Shaping a minibinder against a Pseudomonadaceae response regulator

A methionine sat amid the site on this target, a response regulator from Pseudomonadaceae. It shared a helix with several isoleucines and a valine, beside a loop bearing two phenylalanines, and acidic residues bordered this greasy patch.

Target sequence: MSAVENCKKRDIEATDEKVAFCTSKNVPLTILVVEDDPIIRVIVCSMLEDMGHACIEAKSAECALDVLAIDKSIDLVVTDHSMQGMTGGQLIEIIKRDYTKIPAILATGNPINAAGIEVAVLHKPFFQDDLERVIKETMANNKSI

Starting binder, 63 residues: SAIEKILEIYELYLQLKSQGKPENMKEILEIIEDAIKELPPDNPYEKKFKKLYDIIKEEVAAR

Folding the sequences together gives this model.
């Protein structure tokens, strides 16, 4: 079992002066980002934080499940598909079964990875505009507050 | 802006990764160093740049 500090980041480094780079007017979400490439993981979280969201990082699907079991504040999961061990598709199936109120987004460069899975898809490579669009669509369909 | 610089690094990282040229990742380190030097004091993105720098530096050293 990984320690909480290994799979979860509780402290969000945000200043009260976010006006400089956070211009989002959206309701802030707490988003679990599941990505095994540490460079991409930092960048995706930076995009989400710039949009005004909080980001929790997980380096694997297994670590993501550990976080979900402990942290009840998570509003959305964004997961890469191709990871060692459990794939993002397998993770989403577990989330749909065990965490039915939490929507998920599958990030993949190969559309066949989403075949047969009813899930929002974020096509790699993606940037801030793509991420914002898919999140808004996913949350609107889920009727999250 | 800091987020725009991070996105420039992202684009370059994806390009170099697709080309399989890990030695060219050293160029990203220089971009990050310059970006940190240009940040205002107490900029919230400083931690992001330092984290990216450390990760990339270790990847370059491993190759």
């Amino acid at each position: 079992m990984s320690a909480v500090e290994n799979c979860k980041k509780r402290d969000i480094e945000a200043t009260d002066e976010k006006v400089a780079f956070c211009t989002s007017k959206n309701v802030p979400l707490t988003i679990l980002v599941v990505e095994d490439d540490p460079i991409i993981r930092v960048i995706v979280c930076s995009m989400l934080e710039d949009m005004g969201h909080a980001c929790i990082e997980a380096k694997s699907a297994e670590c993501a499940l550990d976080v979900l079991a402990i942290d009840k504040s998570i509003d959305l999961v964004v997961t890469d598909h191709s990871m060692q061990g459990m794939t993002g598709g397998q993770l989403i199936e577990i989330i749909k079964r065990d965490y039915t109120k939490i929507p998920a987004i599958l990030a993949t460069g190969n559309p066949i990875n989403a075949a047969g899975i009813e899930v929002a898809v974020l096509h790699k490579p993606f940037f801030q505009d793509d991420l914002e669009r898919v999140i808004k669509e996913t949350m609107a369909n889920n009727k999250s507050i | 802006s800091a987020i725009e610089k991070i996105l420039e690094i992202y684009e370059l990282y994806l390009q170099l990764k697709s080309q399989g040229k890990p030695e060219n990742m050293k160029e990203i380190l220089e971009i990050i160093e310059d970006a940190i030097k240009e940040l205002p004091p107490d900029n919230p993105y400083e931690k992001k740049f330092k984290k990216l720098y450390d990760i990339i530096k270790e990847e370059v050293a491993a190759r």

Nothing was measured in a lab, so every structure and outcome here was a computed prediction. Each variant added swaps to the working design, the best binder so far.

The binder began with two helices against the target. In helix 1, I3, I6, L7 and Y10 covered the target's I43, S46, M47 and F127, while Y13 and K17 engaged the target's D37. In helix 3, L52, I55 and I56 gathered around the target's I39.

As for I3R with L14Y, both in helix 1, the binder was predicted to bind far worse. I3 had lain against the target's S46, M47 and D50, whereas arginine kept only D50, through a salt bridge. Y14 reached the target's I40, K124 and P125, where leucine had merely grazed P125. The binder's L7 also left the target's M47, so lost hydrophobic cover may have outweighed the gains. The pair was dropped.

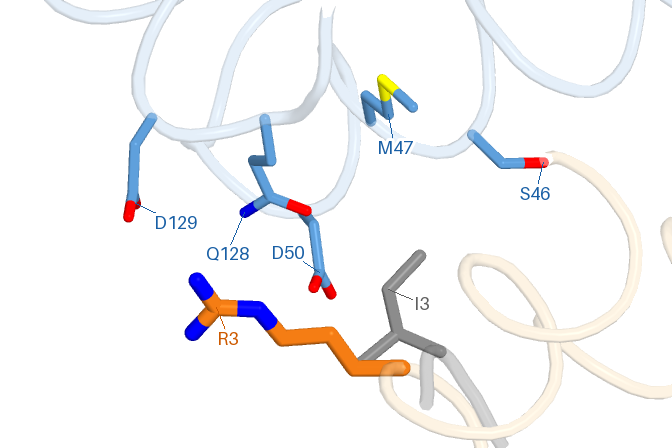
I3R near the target's S46, M47 and D50, with the old side chain gray, the new one orange and target residues blue. In every panel, a dashed line is a polar contact in that particular model; the text follows the consensus of the predictions, so the two can differ.

Swapped into the working design, P44G and I55M impaired predicted binding and were discarded. Glycine gave up the loop proline's contact with the target's F21. In helix 3, methionine retained the target's P38 and I39 and added V42. Both new residues were more flexible than the old, which may have made the bound shape costlier to hold.

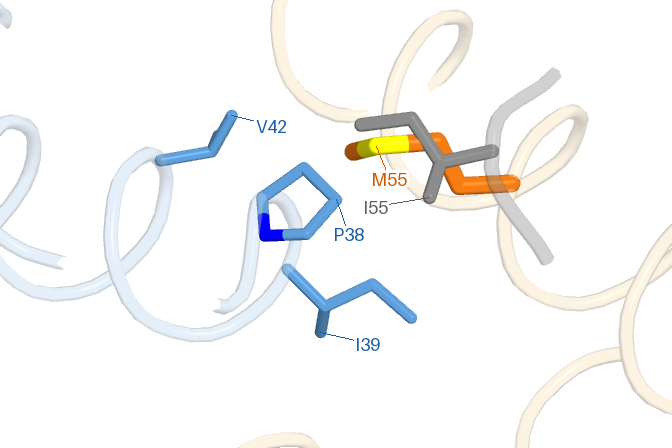
I55M beside the target's P38, I39 and V42.

Following L7N and L14G in helix 1, the target was expected to be bound far more weakly, and neither was kept. Position 7 traded the target's M47 for F127, glycine made no lasting contact, and the binder's Y10 lost its hydrogen bond to the target's F126 backbone. Asparagine and glycine both favor helices less than leucine does, a plausible part of the cost.

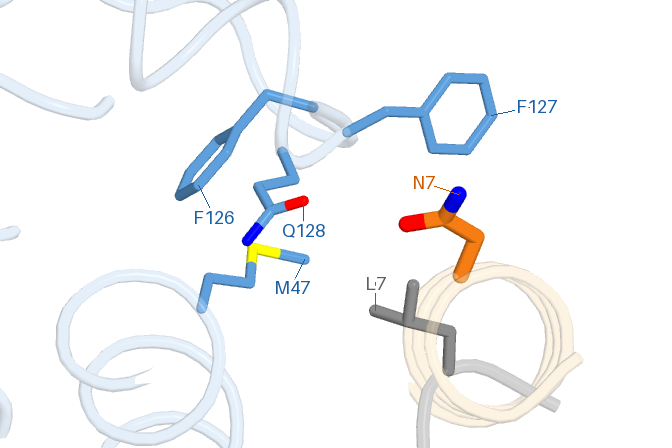
L7N with the target's M47, F126, F127 and Q128.

For the complex, the variant with Y13V and E59W greatly reduced predicted affinity and was set aside. Y13 had hydrogen-bonded to the target's D37 while resting against I39 and I40. Valine, short and lacking a hydroxyl, reached only I39. Tryptophan, late in helix 3, found no stable partner, so the loss at position 13 seemed the likelier cause.

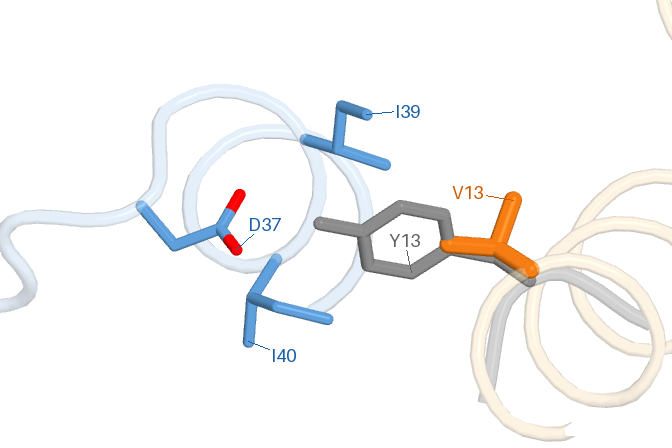
Y13V next to the target's D37, I39 and I40.

As for Y10I, E11V, P44R and I55R together, the binder fared far worse in the prediction and was not pursued. No reliable pose emerged, so the new contacts were unknown. The swaps removed the ring that had spanned the target's I43 and F127 and put a charge where the binder had met the target's nonpolar P38 and I39. Either could have hurt.

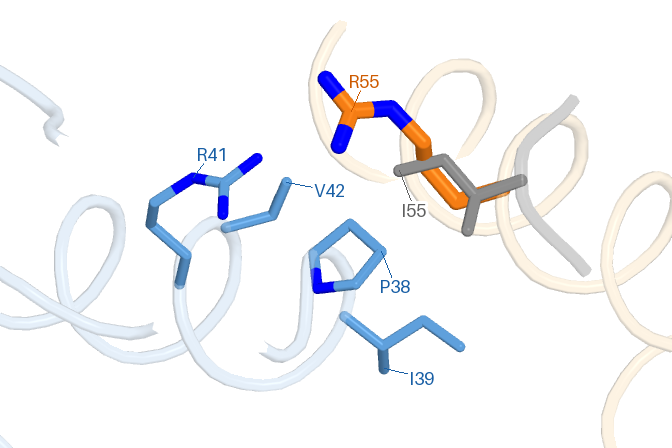
I55R by the target's P38, I39, R41 and V42.

Placed in the working design, L7W and P44Y sharply weakened modelled binding and were rejected. Tryptophan kept the target's M47 and added F126 and F127, while the loop tyrosine exchanged the target's F21 for a hydrogen bond to E49. The binder's Y10 lost its hold on both phenylalanines, suggesting that the bulky indole competed with it.

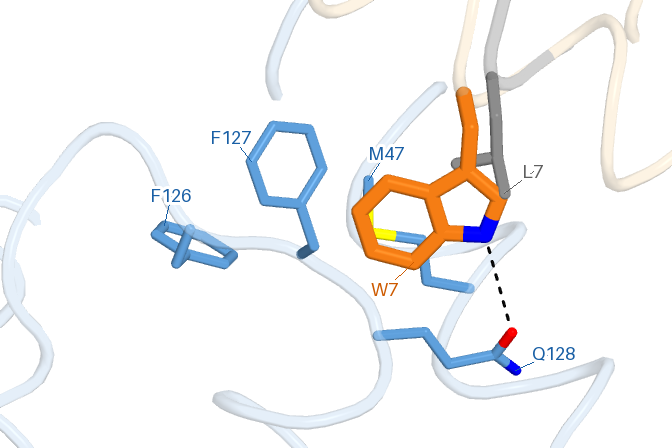
L7W among the target's M47, F126, F127 and Q128.

Following L7Q, S18R, K48D and E59I, the target was predicted to be bound better, and this variant became the working design. Q7 touched both M47 and F127 on the target. In helix 3, D48 gave up lysine's contact with the target's V42 and salt bridge to E49, and hydrogen-bonded to S46 despite the like charge nearby. R18 made no lasting contact, and I59 only brushed the target's I39.

The binder's Y10 shifted onto the target's I40, M47 and P125. It again lost its F126 hydrogen bond and F127 contact, so those losses alone could hardly explain the earlier declines. No single swap could be credited with the gain.

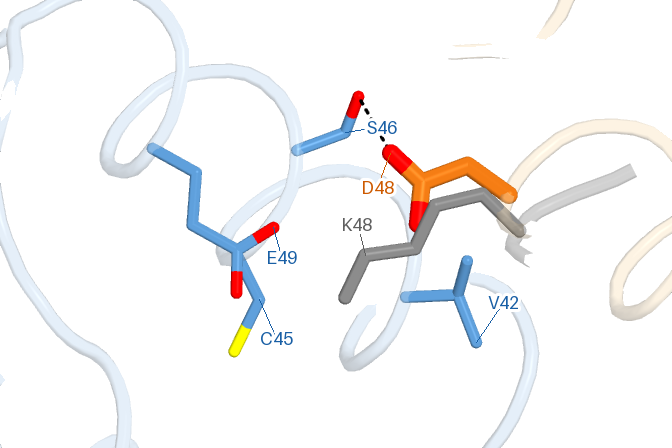
K48D facing the target's V42, C45, S46 and E49.

For the complex, the E11N and L14Y variant enhanced predicted affinity, and both helix 1 swaps were carried forward. N11 only skimmed the target's F127, where glutamate had packed. Position 14, by now resting on the target's I40 and P125, moved to K124 and P125, surfaces that suit a flat ring. The binder's Q7 gained hydrogen bonds to the target's backbone at F126 and Q128, perhaps because the shorter N11 left room. L14Y had earlier belonged to a much poorer variant, so its surroundings apparently mattered.

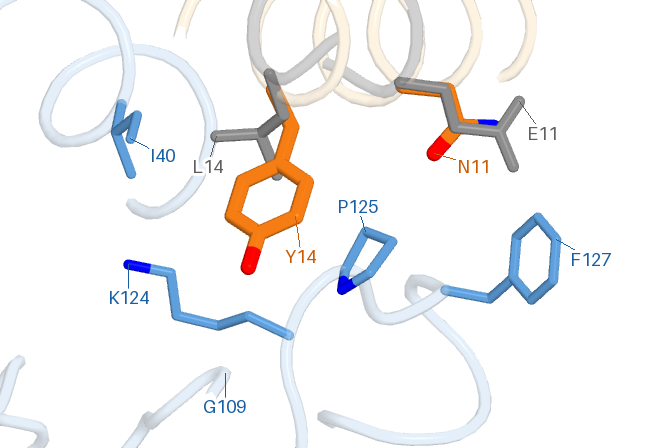
L14Y and E11N near the target's I40, K124, P125 and F127.

As for N11I, Y14M, L52V and I55T, the binder ended up with weaker predicted binding, and none was retained. I11 rested on the target's P125, M14 added I40 to the tyrosine's partners, and T55 kept P38 and I39. However, V52 held only the target's V42, where leucine had also covered I39 and I43, and the binder's Q7 lost its bond to the target's F126. Thinner packing from helix 3 probably contributed.

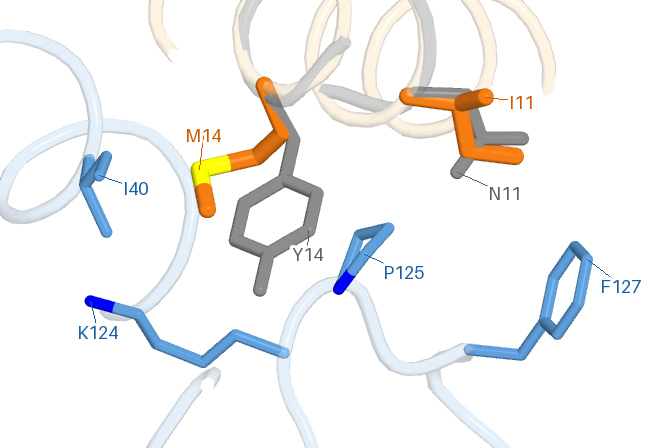
Y14M and N11I by the target's I40, K124, P125 and F127, with the old binder laid onto the new pose.

Introduced into the working design, Y10V and I59V severely impaired predicted binding and were dropped. Valine at position 10 kept the target's I43 and found F127, but lost P125 and F126. The binder's I6 left the target's I43 and S46, and Q7 again lost its F126 bond. Since I59 had hardly touched the target, the missing ring was the stronger suspect.

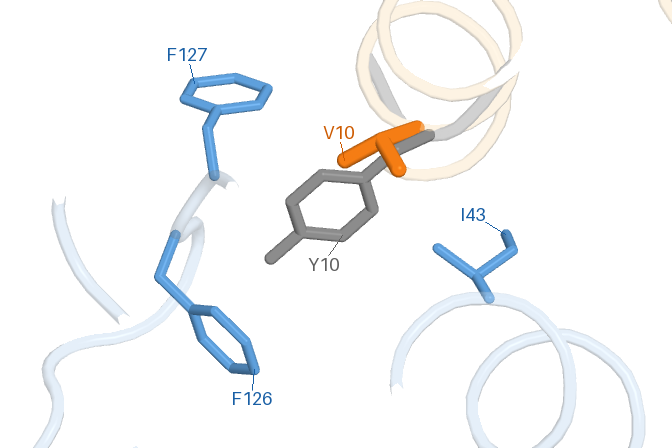
Y10V with the target's I43, F126 and F127, the old binder laid onto the new pose.

Following Q7S, Y13K, K17Y and I55V, the target was expected to be bound far worse, and the working design stood. Without a trustworthy pose, only the old contacts offered clues. Serine was probably too short for glutamine's backbone bonds, and both residues that had engaged the target's D37 were replaced at once.

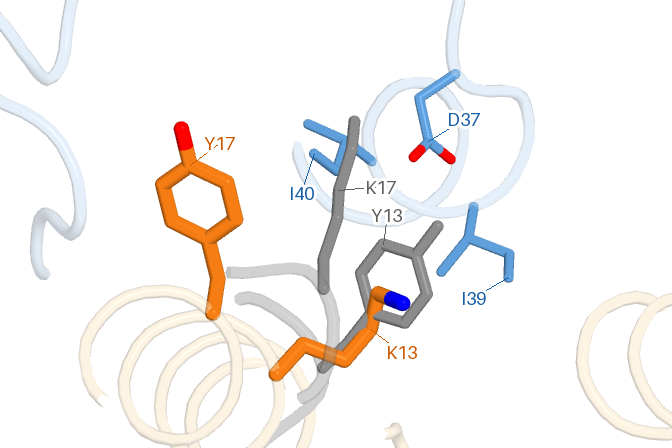
Y13K and K17Y near the target's D37, I39 and I40, with the variant laid onto the earlier design's pose.

For the complex, the variant carrying Y10K, D48S, L52F and I56P lowered predicted affinity steeply and was discarded. Its placement was also too uncertain to read. Lysine brought a charge to a position that had faced the target's I43, P125 and F126, and proline likely disrupted helix 3 where it had met the target's I39. The blame could not be apportioned.

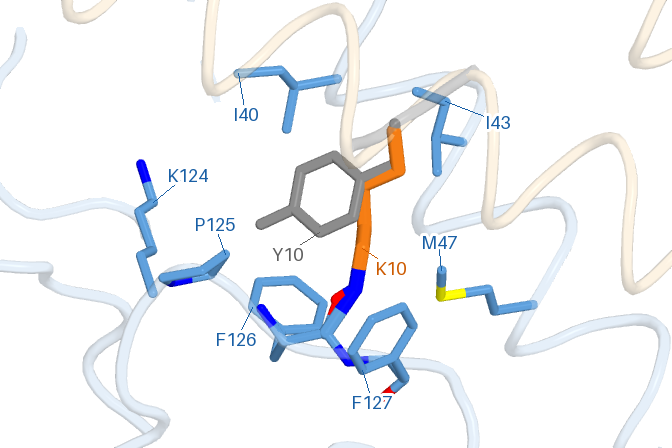
Y10K amid the target's I40, I43, M47, P125 and F126.

As for Y13W with K51W, the binder came out far worse in the prediction, and neither stayed. W13 preserved tyrosine's contacts, including the hydrogen bond to the target's D37, and W51 in helix 3 added the target's P38 to V42. Elsewhere, the binder's I55 lost the target's P38, and its K47 lost a salt bridge to the target's E49. The large rings may have nudged helix 3 aside, though the contacts did not fully explain so large a drop.

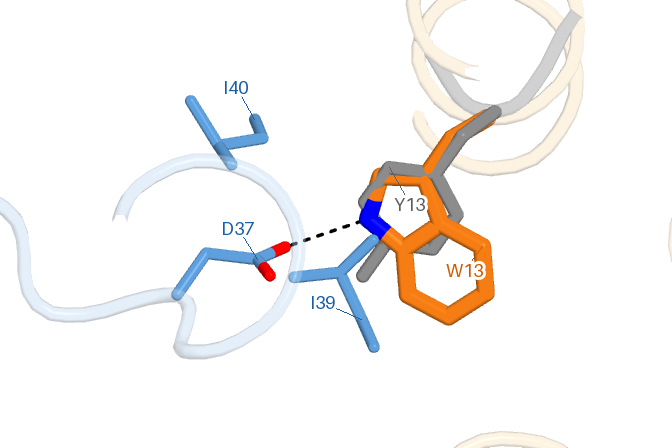
Y13W against the target's D37, I39 and I40, with the old binder laid onto the new pose.

Swapped into the working design, I3R and E46Y boosted predicted binding, and both were adopted. Position 3 left the target's M47 and D50, kept Q128 and formed a salt bridge with D129. Y46, in helix 3, made no lasting contact, like the glutamate before it. Arginine had paired with the target's D50 in the first variant, so the reworked helix 1 may have offered it a better setting. An indirect effect of Y46 remained possible.

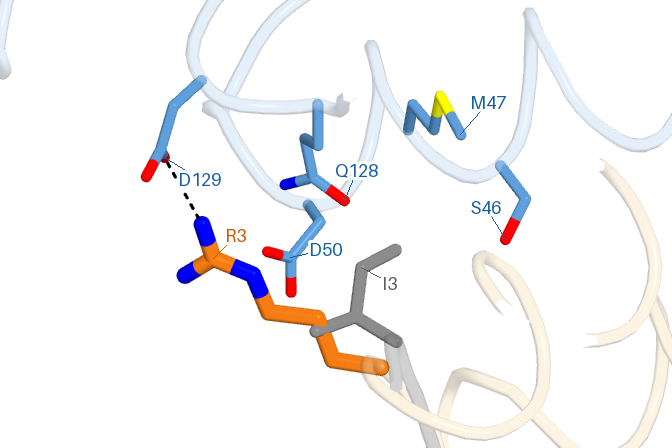
I3R with the target's M47, D50, Q128 and D129.

Following K5F in helix 1 and I31L in helix 2, the target was predicted to be bound worse, so both were left out. Neither position held a contact with the target before or after, and the interface offered no explanation.

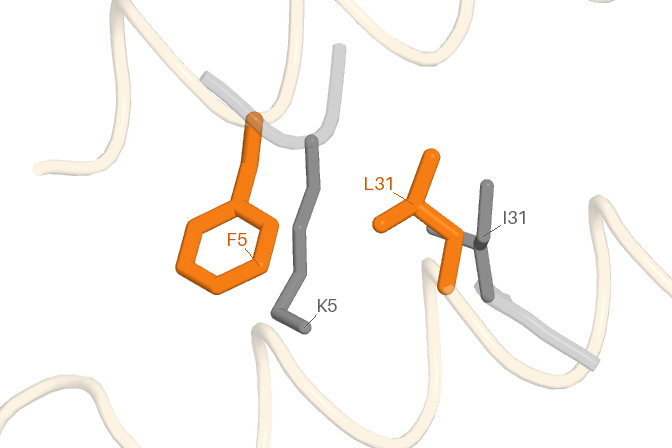
K5F and I31L, with no target residue close enough to be drawn.

For the complex, the variant with Y45M and V60I in helix 3 was roughly neutral for predicted affinity and was not adopted. Methionine lost tyrosine's hydrogen bond to the target's D50 and only grazed S46 and D50, while position 60 stayed clear of the target. The binder's R3 also lost its salt bridge to the target's D129, at no evident cost.

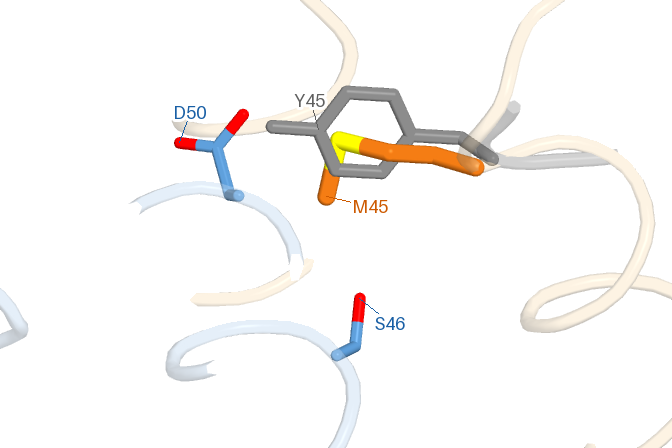
Y45M beside the target's S46 and D50.

As for E27D with Y45M, the binder was expected to bind about as well as before, and the working design remained. Position 27, in helix 2, had no target partner either way. The same bonds to the target's D50 and D129 disappeared again, suggesting that neither was essential.

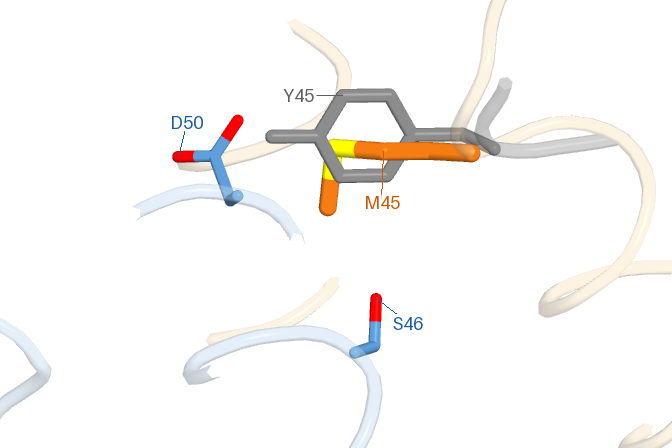
Y45M near the target's S46 and D50.

The best design overall carried I3R, L7Q, E11N, L14Y, S18R, E46Y, K48D and E59I. It had a confidently modelled interface and was predicted to bind far better than the start.

Final sequence: SAREKIQEIYNLYYQLKRQGKPENMKEILEIIEDAIKELPPDNPYYKDFKKLYDIIKEIVAAR

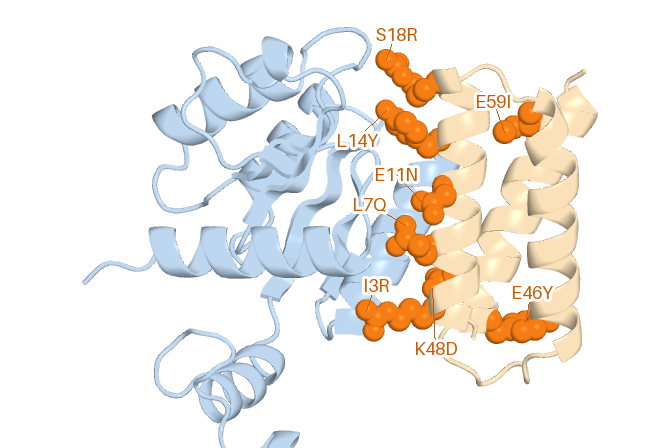
The final complex, with the target pale blue, the binder pale orange and side chains that differ from the start shown as orange spheres.

The predictions favored a binder with a hydrophobic center and polar partners around it. Tyrosine at position 10 covered the target's I40, I43, P125 and F126, and tyrosine at 13 joined K17 at the target's D37. Every variant replacing either tyrosine fared far worse, though always alongside other swaps. Aliphatic side chains at 6, 52, 55 and 56 covered the target's helix from P38 to M47.

Along the target's loop, the favored combination was glutamine at 7 to bond with the backbone, a small polar residue at 11 and tyrosine at 14 against K124 and P125. Arginine at 3 appeared in an improved design only after those changes, aspartate at 48 paired with the target's S46, and position 45 tolerated methionine. The predictions argued against variants that added tryptophans, shrank the central side chains, placed charges on the greasy patch or put glycine or proline into the contacting helices.